Client: The target is tellurite resistance protein TerB from Stackebrandtia albiflava: MIDLPLTRALVELVLFIDQSDEEVVDPDAAANCMHSLAGGFDRLDGQQRVEIAELLRVVASEQRDASSRRRVNDLVHELGLSA

The starting nanobody, numbered sequentially: EVQLVESGGGLVQAGDSLRLSCTASGRTGRIKAVAWFRQAPGKEREFVSVIRRSGGSTDYADSVRGRFSISADSAKNTVYLQMNSLKPEDTAVYYCAVANEVRLLDTWPDDYFDHWGQGTQVTVSS

Here is the predicted structure of the unmutated complex.
Amino acid sequence: MIDLPLTRALVELVLFIDQSDEEVVDPDAAANCMHSLAGGFDRLDGQQRVEIAELLRVVASEQRDASSRRRVNDLVHELGLSA
Amino acid sequence: EVQLVESGGGLVQAGDSLRLSCTASGRTGRIKAVAWFRQAPGKEREFVSVIRRSGGSTDYADSVRGRFSISADSAKNTVYLQMNSLKPEDTAVYYCAVANEVRLLDTWPDDYFDHWGQGTQVTVSS
């Protein structure tokens, strides 16, 4: 069962990838990681997609800065979770 | 912080070519994509082209595909837009923009981009 703590952990890793300079996370590695993440979401059914999208929106509201909130909200579309 | 400077704009005749440059300075290590947008008088800003840092893949708006070519020189922190077979409808201010996030989708809305240049004018007379 995907829940809010697991969703927060996922978002922390995504933001780490985005906030890291190329010396810490190579751009090709960043892209590969994000594509692998998206592939993992392909197995979700419609109800699971709604649940995760809602959890991502909650986690977005928890972010203190505007760019992090925007990024987390964008994940709904980027991961194919929107209706 | 990142700063972007566009150059290479000017007044040309239909059928001519121009090459625009976008040079990035400051904290450039987070950049994941560099794009060109344009805004004609009285119109909304529209996507022109993008190059991804990862793999160097490129994409283009349909109106410019086959005529424009985007490329990068990472040693100079510079992205180029080669514009061939220019038409009067290409007249616009051209902006470069950068984003720090990996984009999984093939659509490039302007709110995806974190930093923007001041723009360079391209005018194509008939």

Consultant: All structures and binding changes here are computed predictions, unconfirmed by measurement.

Client: What does R27L in the binder's CDR1 do?

Consultant: It is predicted to diminish binding sharply. R27 forms a salt bridge with target D21, which uncharged leucine cannot keep, and the variant has no reliable binding pose.

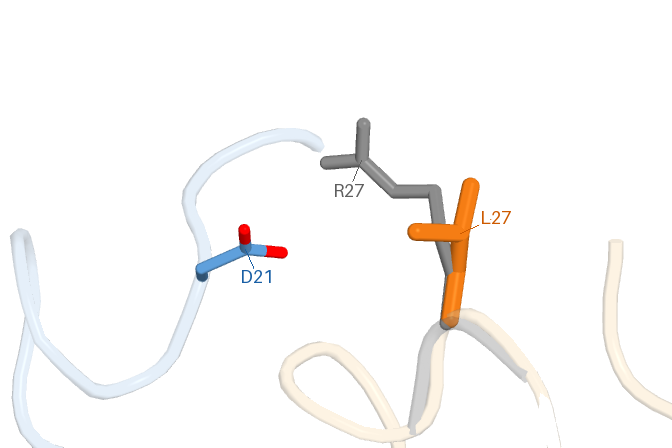
R27L overlaid on the earlier pose near D21, with the old side chain gray, the new one orange and target residues blue. Throughout, dashed lines are the polar contacts of just the one model drawn; only those that persist from model to model count as bonds in the text.

Client: And Y112F, in CDR3?

Consultant: It ranks higher and becomes the current lead. Y112 only grazes target R70, and phenylalanine, lacking the hydroxyl, only grazes R70, R71 and E78. Elsewhere, binder K32 and E101 gain hydrogen bonds to the target's D18 backbone and Q19, while binder R30 and G55 each lose a contact. Any benefit may be indirect.

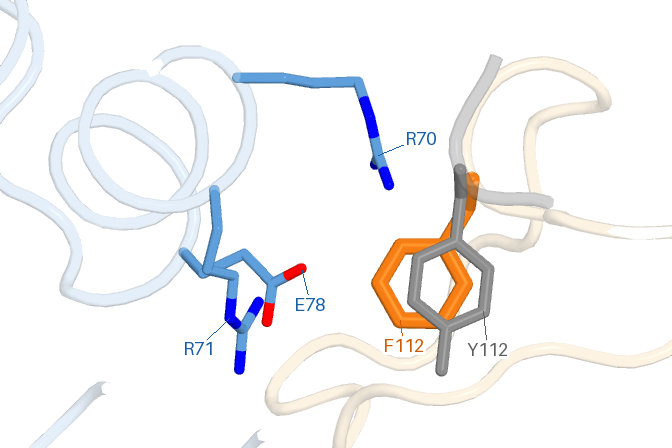
Y112F with target R70, R71 and E78.

Client: What about R103V in the same loop?

Consultant: The model makes it far less likely to bind. R103 lies against target E78 and pairs with its charge. Valine has neither the reach nor the charge, and no convincing pose emerges.

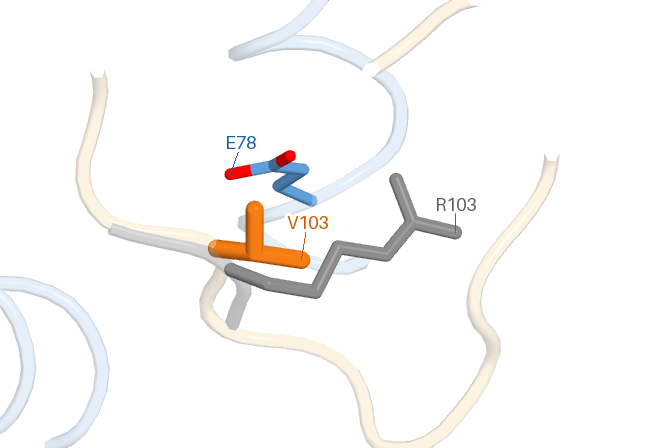
R103V with target E78.

Client: Suppose that position stays polar, with R103Q?

Consultant: That ranks lower than the current lead. Glutamine merely brushes target H35 and E78, the salt bridge disappears, and binder L104 loses its backbone hydrogen bond to E78. Polarity alone seems a poor substitute for arginine.

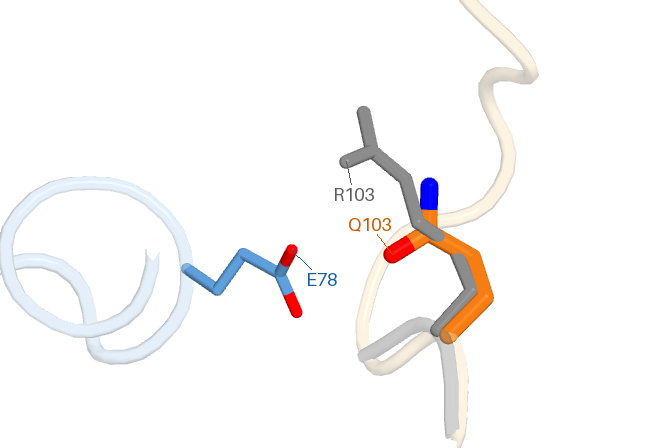
R103Q with target E78.

Client: How does S54R in CDR2 fare?

Consultant: It is computed to be highly unfavorable. S54 rests against target D28 and hydrogen-bonds to it. Arginine could in principle pair with that acid, yet no dependable pose results, perhaps because it is too long for a spot that suits serine.

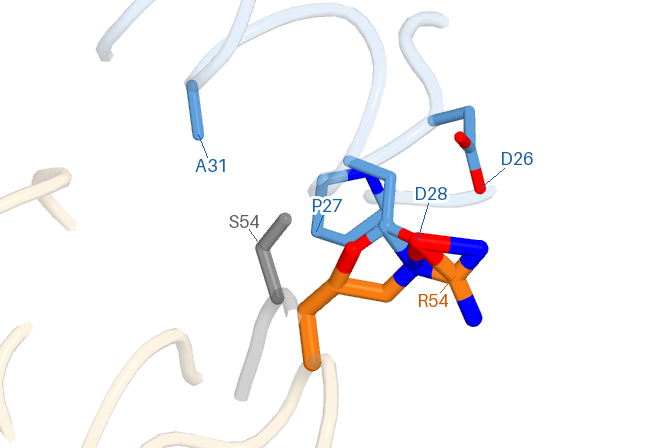
S54R with target D26, P27, D28 and A31.

Client: And G29R, back in CDR1?

Consultant: This mutation is predicted to destabilize the complex severely. G29 makes a backbone-to-backbone hydrogen bond with target E22, whereas the arginine variant has no credible pose. Such a close approach may depend on glycine's small size or flexibility.

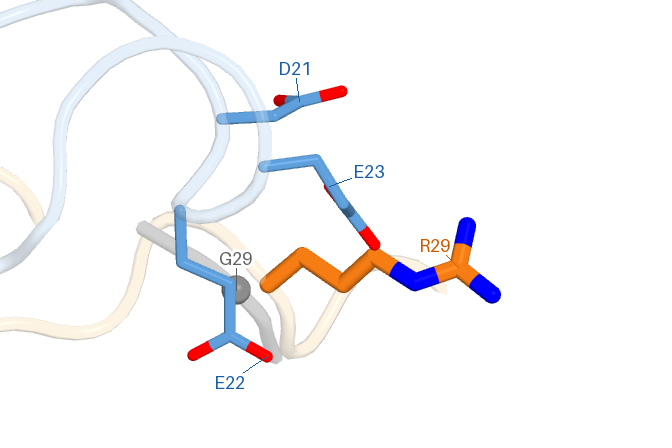
G29R with target D21, E22 and E23.

Client: What happens with V102Y in CDR3?

Consultant: It ranks lower. V102 nestles against target A30, A31 and M34, while its backbone hydrogen-bonds to D18 and R71. Tyrosine keeps those bonds and trades A31 for I17, but binder S54 and E101 lose their hydrogen bonds to target D28 and Q19. The larger ring may shift neighboring residues.

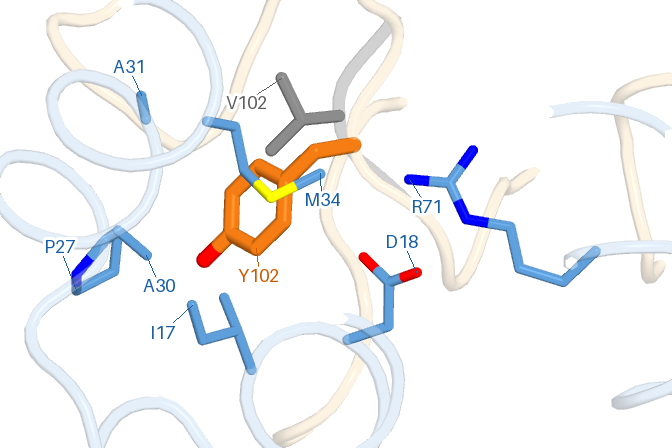
V102Y with target I17, D18, P27, A30, A31, M34 and R71.

Client: What about reversing a CDR3 charge with D111K?

Consultant: It is predicted to boost binding, so it joins Y112F in the current lead. D111 hardly reaches target R70, and lysine has no persistent target contact, though binder R30 regains its packing against target Q19. The contacts leave the gain largely unexplained; a more positive binder may suit this acid-rich surface.

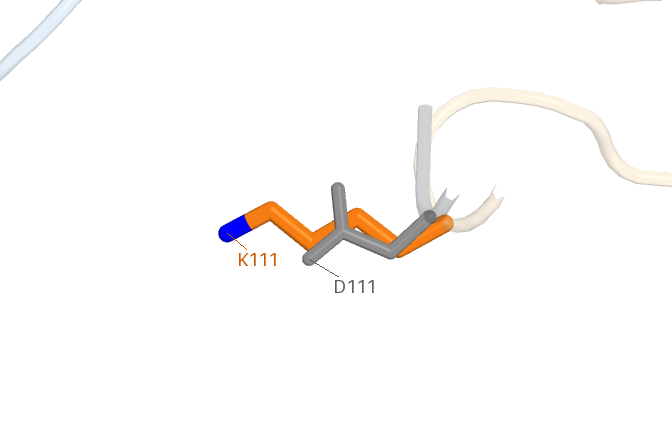
D111K, with no target residue close enough to be drawn.

Client: How about E101W, also in CDR3?

Consultant: It ranks far lower. E101 packs against target D18, Q19 and R71 and hydrogen-bonds to Q19, although its negative charge sits close to that of D18. Tryptophan removes the repulsion but keeps only the D18 and R71 packing. Despite new bonds elsewhere, binder S54 loses its bond to target D28. A bulky ring probably fits this polar site badly.

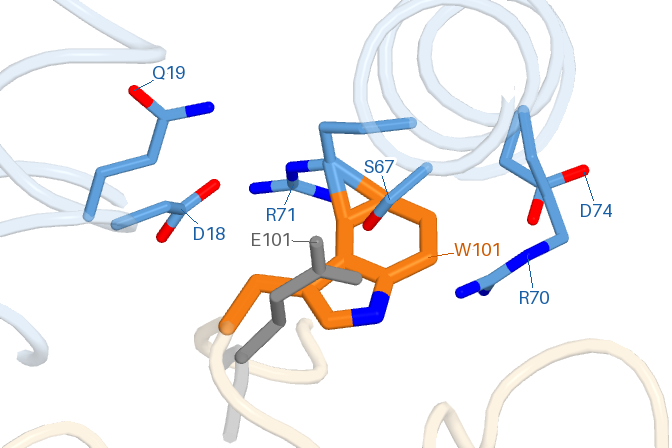
E101W with target D18, Q19, S67, R70, R71 and D74.

Client: Is G29V any different from arginine there?

Consultant: It too is much less likely to bind, by the model. No reliable pose remains to preserve glycine's backbone bond with target E22. With both a long charged residue and a compact nonpolar one faring badly, having a side chain at all may be the problem.

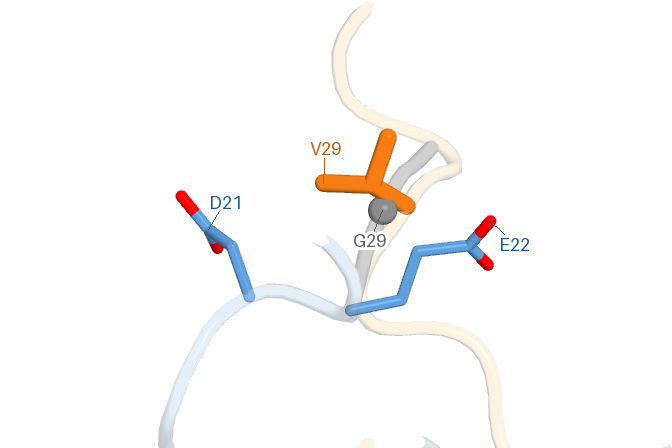
G29V with target D21 and E22.

Client: What does S54R do now that the current lead carries D111K?

Consultant: Again it is predicted to diminish binding greatly. Serine's hydrogen bond to target D28 is given up, and no trustworthy pose takes its place.

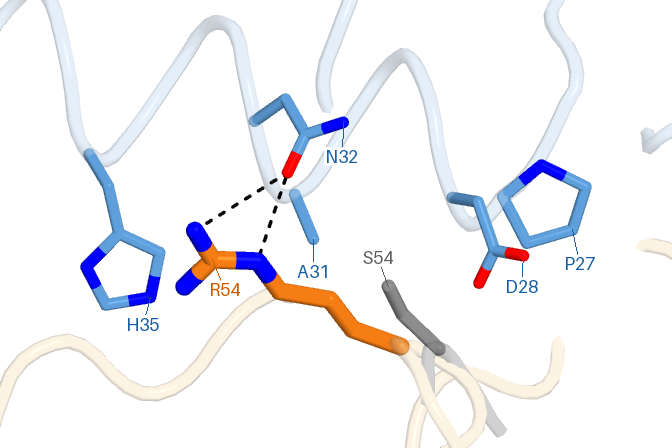
S54R with target P27, D28, A31, N32 and H35.

Client: And the uncharged S54M?

Consultant: It also ranks far lower, with no well-defined pose. Methionine cannot replace the hydroxyl's bond to target D28. Since long side chains fare poorly with or without charge, the site appears to favor a small hydrogen-bond donor.

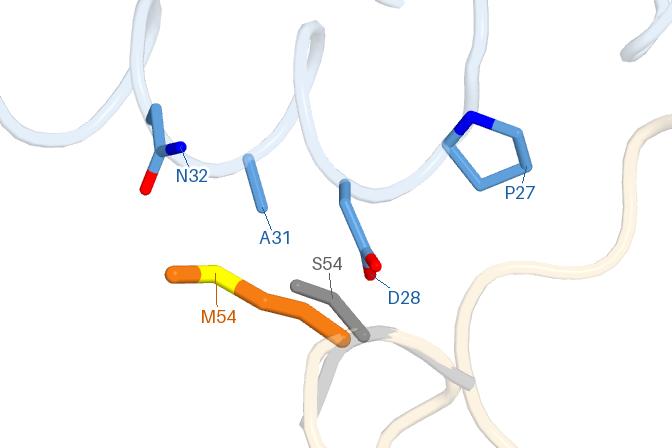
S54M with target P27, D28, A31 and N32.

Client: What about R53L next door?

Consultant: A large destabilization of the complex is predicted. R53 both forms a salt bridge with target E22 and packs against P27. Leucine could offer only packing, and the model finds no convincing arrangement for it.

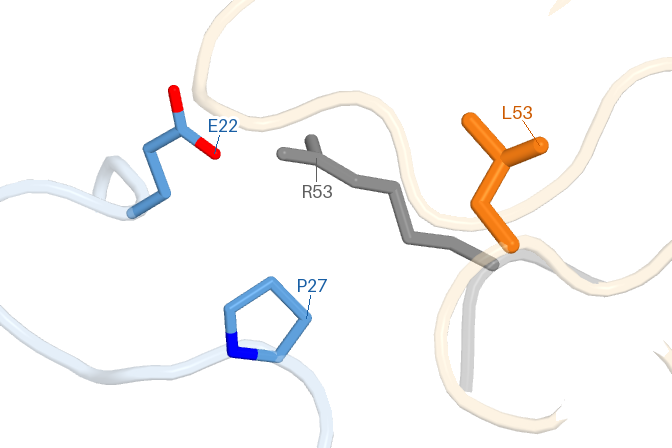
R53L overlaid on the earlier pose, with target E22 and P27.

Client: And removing that side chain with R53G?

Consultant: That is computed to be strongly unfavorable. Glycine makes only glancing contact with target P27 and D28. The E22 salt bridge goes, as do the hydrogen bonds from binder S54 and E101. Both replacements suggest that arginine's charge and reach help anchor CDR2.

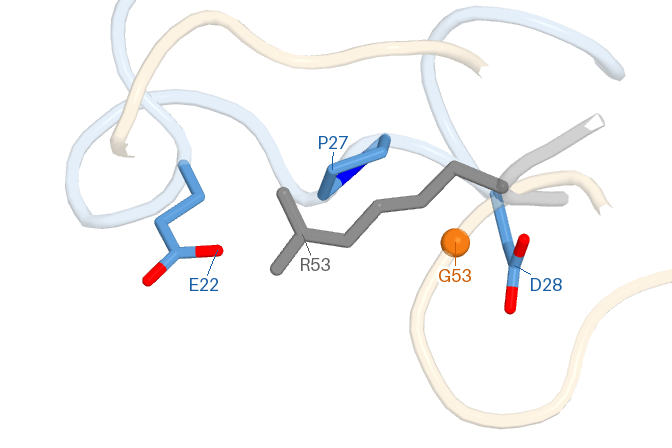
R53G with target E22, P27 and D28.

Client: How does V102Y do with D111K present?

Consultant: It ranks far below the current lead. Tyrosine keeps valine's contacts and adds target I17, but binder S54 and E101 again lose their bonds to target D28 and Q19. Extra packing at one position apparently does not repay the disturbance around it.

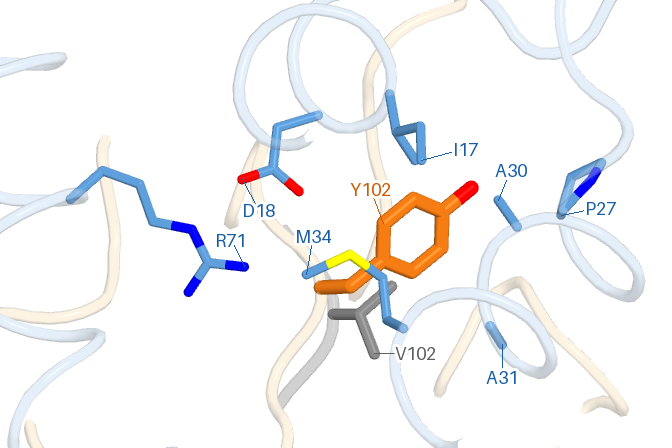
V102Y with target I17, D18, P27, A30, A31, M34 and R71.

Client: What about R103K, which keeps the charge?

Consultant: Predicted binding is greatly diminished. In the current lead, R103 forms salt bridges with both target D74 and E78, while lysine retains only E78. Binder K32 and E101 also lose hydrogen bonds. Arginine's broad guanidinium group may span the two acids in a way lysine's single amine cannot.

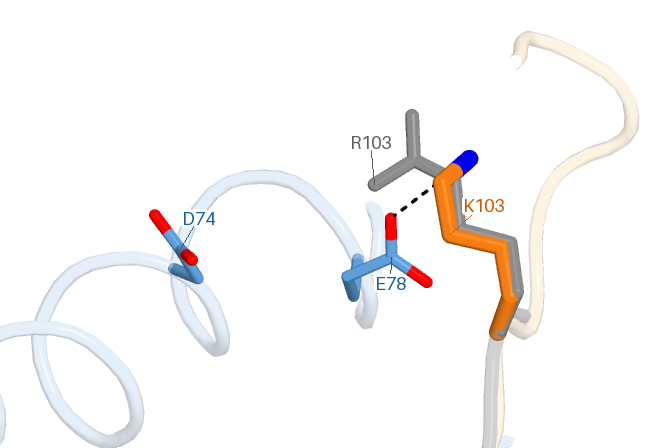
R103K with target D74 and E78.

Client: And E101I?

Consultant: By the model it is far less likely to bind, and its pose is unresolved. Isoleucine removes the like charge near target D18 but cannot replace the hydrogen bond to Q19. As with tryptophan, swapping the acid for a hydrophobic group seems ill suited here.

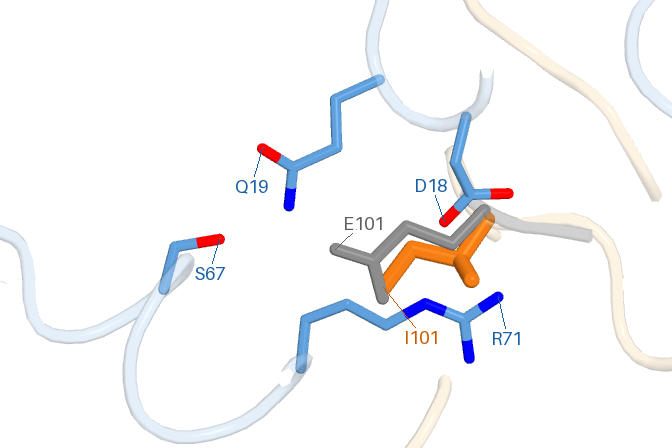
E101I overlaid on the earlier pose, with target D18, Q19, S67 and R71.

Client: What does E101N do?

Consultant: It is predicted to stabilize the complex and becomes the current lead. Asparagine gives up the contacts with target Q19 but still packs against D18 and R71, and it hydrogen-bonds to D18. Binder G55 regains its backbone bond to target D28, while binder R30 loses its Q19 packing. The small neutral amide plausibly turns a repelling neighbor into a partner.

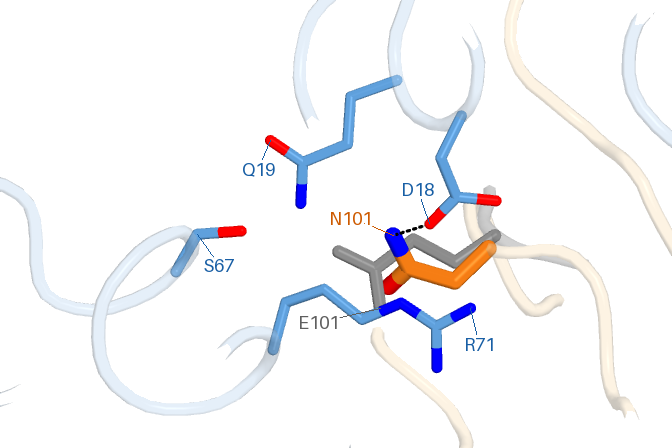
E101N with target D18, Q19, S67 and R71.

Client: Which design is best overall?

Consultant: The one carrying Y112F, D111K and E101N. It ranks far higher than the start, and its interface is predicted with confidence.

Its sequence is: EVQLVESGGGLVQAGDSLRLSCTASGRTGRIKAVAWFRQAPGKEREFVSVIRRSGGSTDYADSVRGRFSISADSAKNTVYLQMNSLKPEDTAVYYCAVANNVRLLDTWPDKFFDHWGQGTQVTVSS

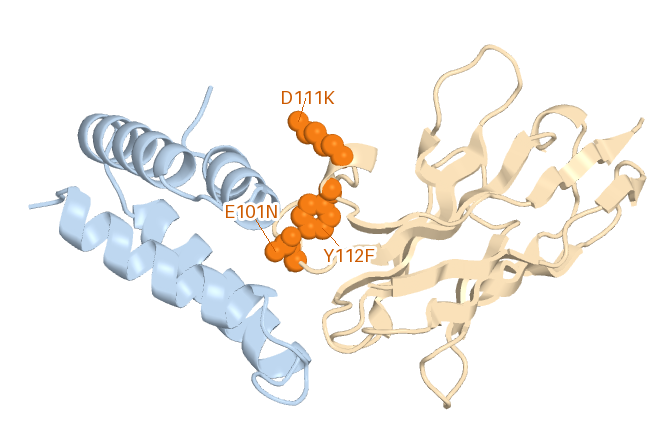
The final complex, with the target pale blue, the binder pale orange and the side chains that differ from the start as orange spheres.

Client: So what does this target want from a binder?

Consultant: The predictions favor arginines facing its acids: binder R53 at target E22, and binder R103 at target E78, sometimes reaching D74 too. Binder R27 also seems worth keeping, although its salt bridge with target D21 is absent from the final model.

They favor small residues where the chains come close: binder G29 against the target's E22 backbone, and binder S54, alongside G55, at target D28. Binder position 101 does best with a small neutral amide that can bond to target D18.

The hydrophobic contact comes from CDR3, with compact V102 on target A30, A31 and M34, and L104 on target M34, H35 and E78. Binder R30 and K32 bond to the target backbone from D18 to S20, and binder D114 pairs with target R70, though these three and L104 are untested by mutation. At the edge, binder K111 and F112 are preferred for less certain reasons.

The predictions argue against replacing those arginines, even with lysine at 103, adding a side chain at 29, lengthening 54, putting tyrosine at 102, or placing hydrophobic groups at 101.